# Reshaping a minibinder against glutaredoxin

Our starting design is an 85-residue minibinder whose three helices lie against glutaredoxin, a small redox protein.

Target: MKAVVYSRDNCQWCDRVRQLFKSVDIKYIEYKYGVDYTKQEFQQEFGCDATFPQIQIDNKHIGGCKDTLHYLKTKNLI

Starting binder: GPPPKKKEREEDEEEFLRRSDEEEETEEDLIYFIIITFLAVVREIRRVLKKGGGKAAKEKIRRLIKQAIEILIEAIKEILKKKRQ

Predicted structure:
């Protein structure tokens, strides 16, 4: 399983998704807004109304933290 | 002529960040997140204990226990915050 998190600083749901992945022992790669990508790149990838965080698992767009929780539950990983 | 810049105002950094957080959840969503993550940690502890001991297993259990405690502390902080409102 390959997990990627697009996050930003000062982001409560970003903190929560990090805690979620640590709780289930899932390794992830994290890209940070303003360090690893720009607003334009974020919006091109996820849409102009997209929110932080954005999660990809196995090259599939999952959504935010709540979407990721649901996804992991359907996979019996939580 | 130049592109119609007046129709589409440029969003500044602060405005973008203000609107771009995942929406606040209901109290039920937060409680559900806390319960599910706590149970996931307990499940992982049980899985590691089932495989037997070792130096690496002991260290992993210590980290998982710390994670479980942190989840409970955050849950308590959220409950106390709501009672003060």
């Amino acid at each position: 399983m390959k997990a990627v998190v697009y996050s930003r600083d000062n982001c409560q749901w970003c903190d929560r998704v990090r805690q979620l992945f640590k709780s289930v022992d899932i390794k992830y790669i994290e890209y940070k807004y303003g360090v690893d990508y720009t607003k334009q790149e974020f919006q091109q990838e996820f849409g102009c109304d997209a929110t932080f965080p954005q999660i990809q698992i196995d090259n599939k767009h999952i959504g935010g933290c709540k979407d990721t929780l649901h996804y992991l539950k359907t996979k019996n990983l939580i | 002529g130049p592109p119609p810049k007046k129709k589409e105002r440029e969003e500044d950094e602060e405005e973008f960040l203000r609107r771009s957080d995942e929406e606040e959840e209901t109290e039920e969503d937060l409680i559900y997140f806390i319960i599910i993550t706590f149970l996931a940690v307990v499940r992982e502890i049980r899985r590691v204990l089932k495989k037997g001991g070792g130096k690496a297993a002991k260290e992993k259990i210590r980290r998982l226990i710390k994670q479980a405690i942190e989840i409970l502390i955050e849950a308590i902080k959220e409950i106390l915050k709501k009672k003060r409102q």

Helix 1 sets Phe16 against target Tyr33, Lys39 and Phe52. The following loop reaches toward target Trp13 and Cys65, helix 2 covers target Leu20, Leu69 and Ile78, and helix 3 runs past target Gln19 and Lys22.

All structures and outcomes here are computational predictions, not experimental measurements. Swaps are always in the binder, and each design is compared with the parent, the best so far.

## 1. Glu78→Leu

The calculation is indifferent to this swap. Glu78, on helix 3, only grazes target Gln12, and leucine finds no steady partner, so little is lost. We keep the parent.

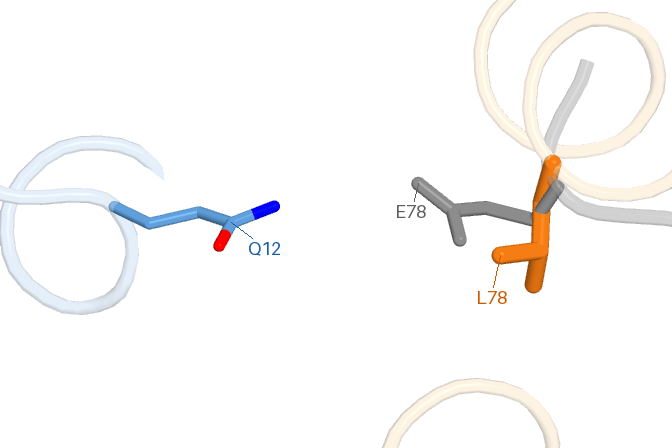
Glu78→Leu near target Gln12, with the old side chain gray, the new one orange and target residues blue. Here and below, any dashes link polar atoms that lie close in one sampled model; a bond that most other predictions lack is treated as absent in the text.

## 2. Glu22→Asp, Asp29→Asn, Lys60→Ala

This design is disfavored by the calculation and dropped. In the parent, loop residue Glu22 hydrogen-bonds to the backbone of target Cys65 and Lys66, Asp29 brushes target Lys66, and Lys60 pairs with target Asp25. Aspartate has less reach and alanine cannot form a salt bridge, but with no reliable pose we cannot assign blame.

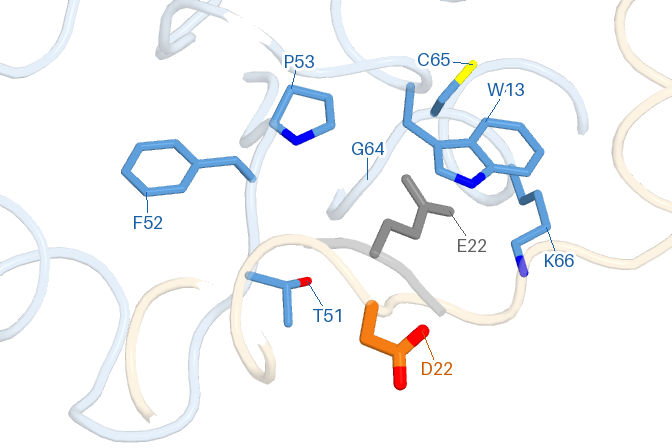
Glu22→Asp laid onto the parent's pose, near target Trp13, Phe52, Cys65 and Lys66.

## 3. Glu13→Gln, Glu24→Gln, Leu30→Asp

These swaps come out level with the parent, which stays. Gln13 gives up a hydrogen bond to target Tyr33, while Gln24 and Asp30, replacing loosely engaged residues, both settle against target Trp13. The gains and losses may cancel.

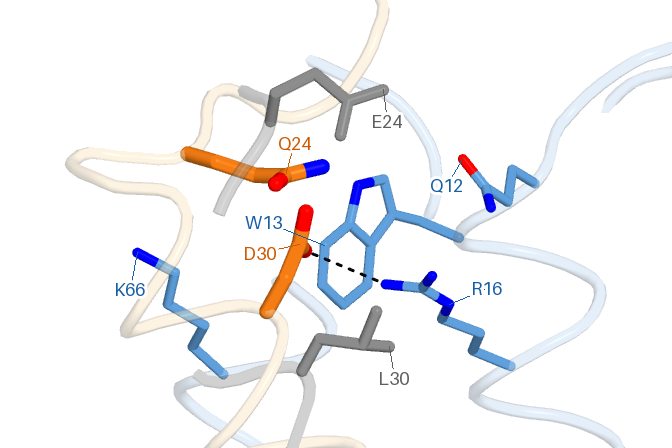
Glu24→Gln and Leu30→Asp near target Trp13 and Arg16.

## 4. Glu13→His, Lys60→Ile

The calculation disfavors this pair, and we discard it. The swaps replace the partners of target Tyr33 and Asp25, and the binder can no longer be placed with confidence. Position 60 has now changed in two disfavored designs, though never alone.

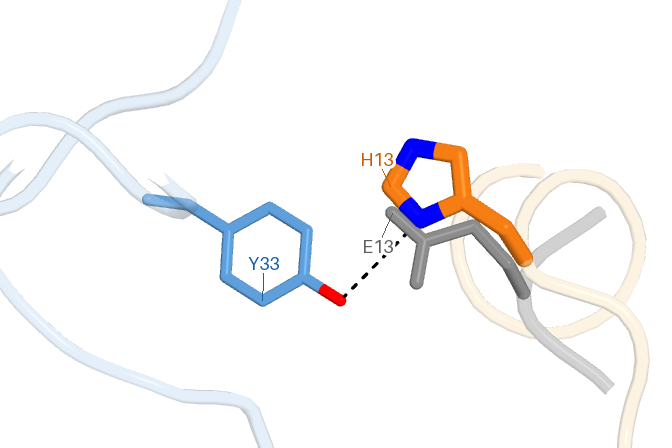
Glu13→His beside target Tyr33.

## 5. Asp29→Trp, Tyr32→Glu

The result is a tie, so the parent stands. On helix 2, Trp29 spreads across target Trp13, Cys65, Lys66 and Leu69, where aspartate hardly reached. Glu32 trades tyrosine's contact with target Leu69 for a salt bridge to target Lys73. The loop meanwhile loses contacts with target Lys66, perhaps offsetting the added packing.

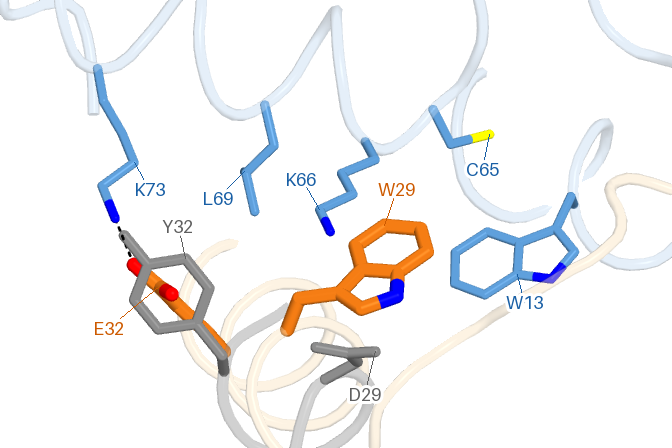
Asp29→Trp and Tyr32→Glu near target Trp13, Lys66, Leu69 and Lys73.

## 6. Glu22→Gln, Glu25→Arg, Ile71→Val

The calculation sees no real difference, and the parent remains. Neither Gln22 nor Arg25 holds a steady contact, while Val71 meets target Gln19 as isoleucine did. Glu22's whole network has gone without a net penalty, suggesting it is less essential than it looks.

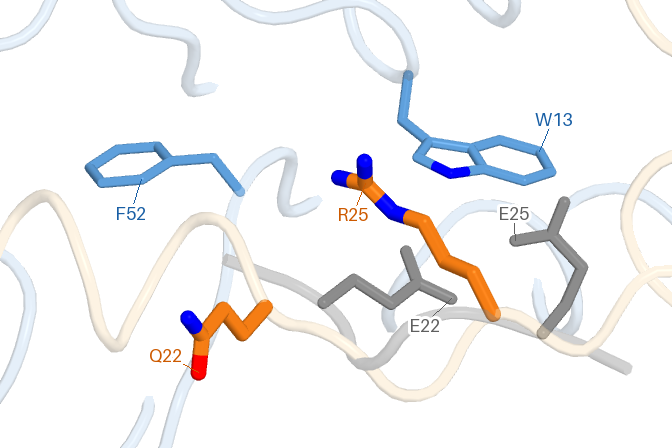
Glu22→Gln and Glu25→Arg near target Trp13 and Phe52, with the old binder laid onto the new pose.

## 7. Arg43→Gly, Glu70→Gln

This pair is neither favored nor disfavored, and we leave it behind. Gly43 loses arginine's hydrogen bonds to the backbone of target Asn76 and Ile78, while position 70 still skims target Gln19. A new salt bridge from binder Glu25 to target Lys66 may compensate.

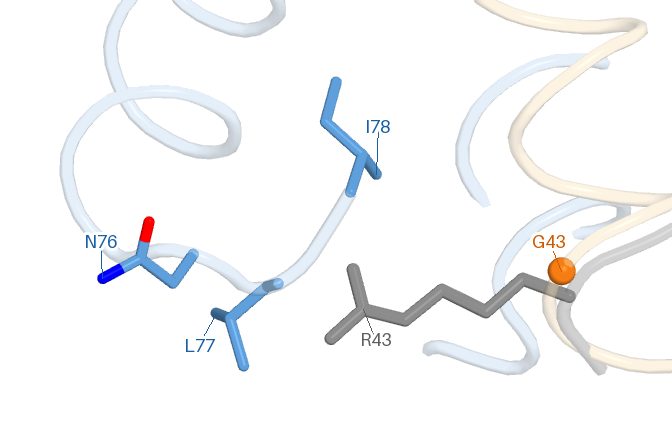
Arg43→Gly beside target Asn76, Leu77 and Ile78.

## 8. Glu22→Lys, Arg43→Gln, Glu78→Asp

The design draws even with the parent, which we retain. Lys22 leaves glutamate's site and only brushes target Thr51, and Gln43 has no lasting partner. Asp78, although shorter than glutamate, gains a hydrogen bond to target Gln12 and a salt bridge to target Arg16.

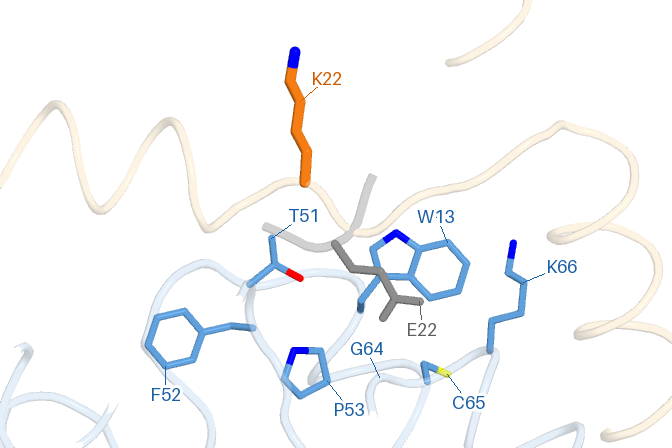
Glu22→Lys near target Trp13, Thr51, Phe52 and Cys65.

## 9. Glu22→Lys, Glu23→Arg

Reversing both charges leaves the calculation unmoved and the parent in place. Lys22 again grazes target Thr51, and Arg23 rests against that threonine instead of bonding through its backbone to target Lys66. Binder Arg19 picks up a salt bridge to target Asp49, possibly balancing the losses.

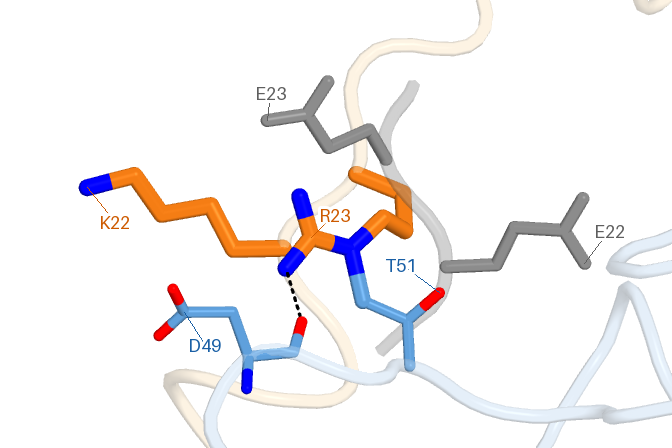
Glu22→Lys and Glu23→Arg near target Asp49 and Thr51, with the old binder laid onto the new pose.

## 10. Glu22→Gly

This single swap is favored by the calculation and becomes the parent. Glycine gives up glutamate's hydrogen bonds and only lightly meets target Trp13, Thr51 and Phe52. Elsewhere, binder Ser20 gains a hydrogen bond to target Arg8, and Phe16 reaches target Gln43.

The local contacts don't explain the gain. Glycine may permit a loop shape that is harder to reach with aspartate, glutamine or lysine.

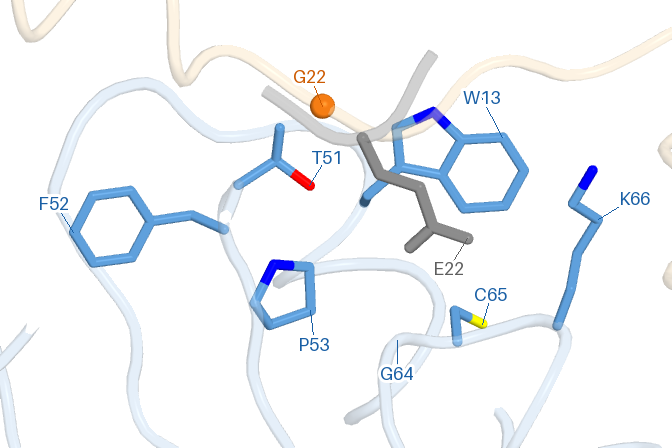
Glu22→Gly near target Trp13, Thr51, Phe52 and Cys65.

## 11. Phe16→Trp, Glu78→Asp

The calculation favors this pair, and both swaps carry forward. Trp16 keeps phenylalanine's contacts with target Tyr33, Lys39 and Phe52 and exchanges target Gln43 for Phe42; a larger ring plausibly suits this aromatic patch. Asp78 keeps the salt bridge to target Arg16 that Glu78 makes in the parent, and adds a hydrogen bond to target Gln12.

We cannot divide the credit. Notice also that binder Lys60 loses its salt bridge, so that pairing seems dispensable here.

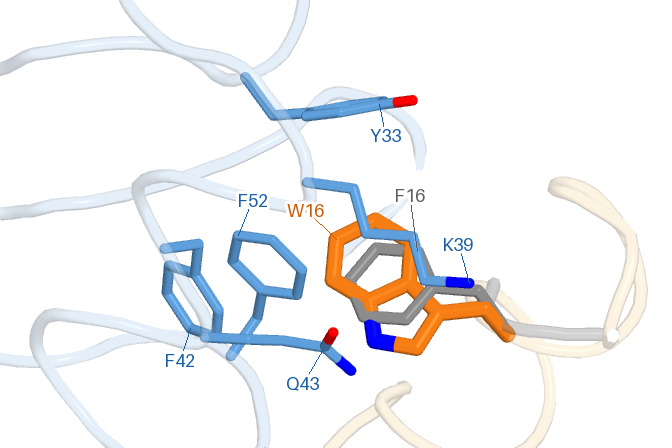
Phe16→Trp among target Tyr33, Lys39, Phe42, Gln43 and Phe52.

## 12. Trp16→Leu, Leu30→Val, Phe33→Leu

This combination is strongly disfavored and rejected. No dependable pose emerges. In the parent, Trp16 fills the aromatic patch, Phe33 lies against target Arg16, Leu20 and Cys65, and Leu30 is peripheral. Shrinking two rings probably leaves both patches underfilled, though no swap is isolated.

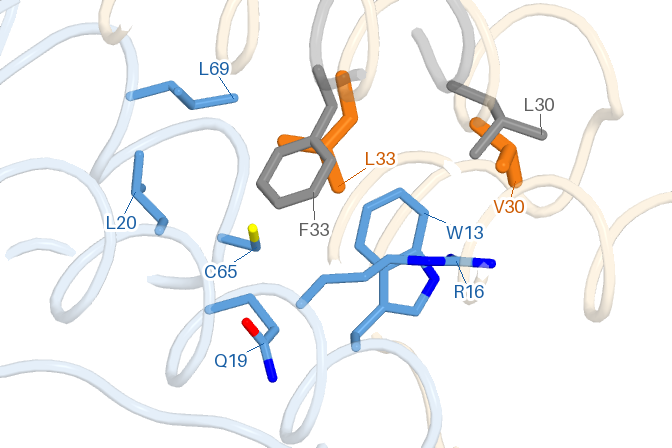
Phe33→Leu and Leu30→Val near target Trp13, Arg16, Leu20 and Cys65.

## 13. Ser20→Met

The calculation heavily disfavors this one swap, so serine stays. At the end of helix 1, Ser20 makes a backbone-to-backbone hydrogen bond with target Phe52. Methionine touches target Thr51 and Phe52 but loses that bond, and binder Glu23 loses its bonds to target Trp13 and Lys66. The longer side chain likely pushes the backbones apart and disturbs the loop.

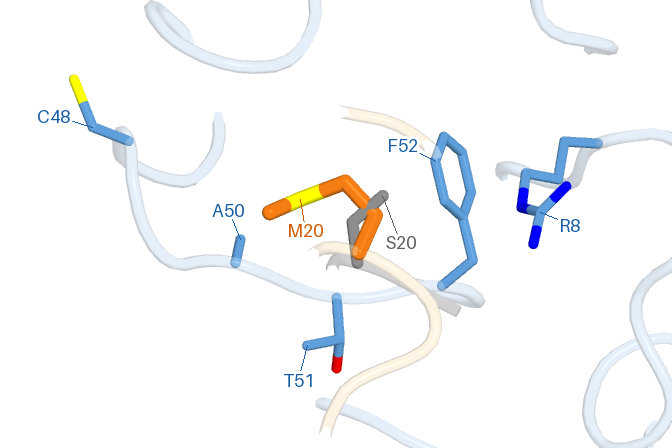
Ser20→Met near target Arg8, Thr51 and Phe52.

## 14. Glu25→Trp, Glu70→Arg

These swaps are disfavored, and the parent holds. In the parent, loop residue Glu25 lies against target Trp13 and pairs with target Arg16. Tryptophan adds contact with target Cys65 and Lys66 but forfeits the salt bridge, and may crowd binder Glu23, which loses its hold on target Trp13 and Cys65. Position 70 remains marginal beside target Gln19.

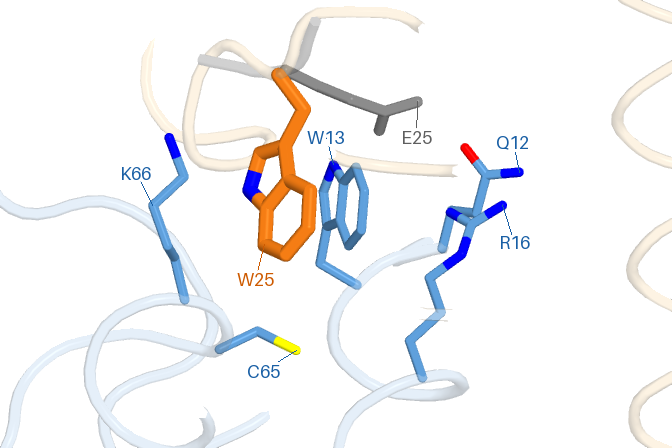
Glu25→Trp near target Trp13, Arg16, Cys65 and Lys66.

## 15. Glu11→Asp, Asp29→Ile, Glu74→Ala

The calculation disfavors this design by a wide margin, and we set it aside. Asp11, perhaps too short, loses the salt bridge to target Lys39. Ile29 cannot replace the parent's salt bridge to target Lys66, and Ala74 sheds a faint contact with target Gln19. Binder Glu23 again loses contacts, so the cost may be shared among several sites.

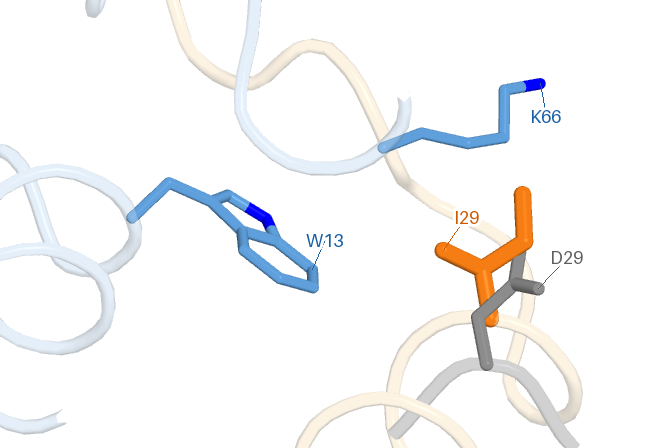
Asp29→Ile near target Trp13 and Lys66.

## 16. Asp29→Glu, Val41→Thr, Glu44→Leu

Together these helix 2 swaps are favored, and all are kept. Glu29 preserves the salt bridge to target Lys66, while Thr41 touches target Ser23 less than valine did. Leu44 rests against target Asp25, where glutamate had put two negative charges close together. Relieving that repulsion is a plausible benefit, though untested alone. Binder Gly22 also gains a backbone hydrogen bond with target Phe52.

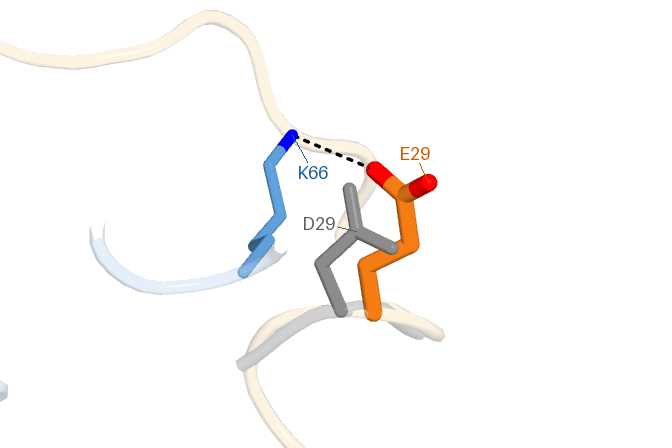
Asp29→Glu beside target Lys66.

## What this target wants

Design 16 is the best overall, strongly favored over the start and with a confidently predicted interface. It carries Phe16→Trp, Glu22→Gly, Asp29→Glu, Val41→Thr, Glu44→Leu and Glu78→Asp.

Final binder: GPPPKKKEREEDEEEWLRRSDGEEETEEELIYFIIITFLATVRLIRRVLKKGGGKAAKEKIRRLIKQAIEILIEAIKDILKKKRQ

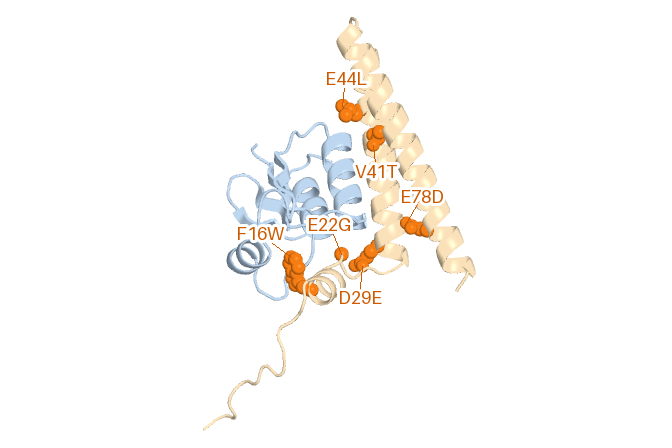
The final complex, with the target pale blue, the binder pale orange and side chains that differ from the start as orange spheres.

The predictions favor large aromatics at two binder positions: tryptophan at 16, against target Tyr33, Phe42 and Phe52, and phenylalanine at 33, against target Trp13, Leu20 and Leu69.

Between them, they favor a small serine at 20 and glycine at 22, both bonding through their backbones to target Phe52. These two positions give the clearest evidence, since each was changed alone. Binder Glu23 then occupies Glu22's original site, bonding to the backbone of target Cys65 and Lys66.

Around that core, the favored design places acids at 11, 29 and 78, facing target Lys39, Lys66 and Arg16, and an uncharged residue at 44 beside target Asp25. These preferences are less certain because they come from combined swaps.

Above all, the predictions argue against bulk at 20, and against combinations that shrink both aromatics or remove the salt bridges at 11 and 29. Extra contact is no guarantee of a better design when it unsettles the loop.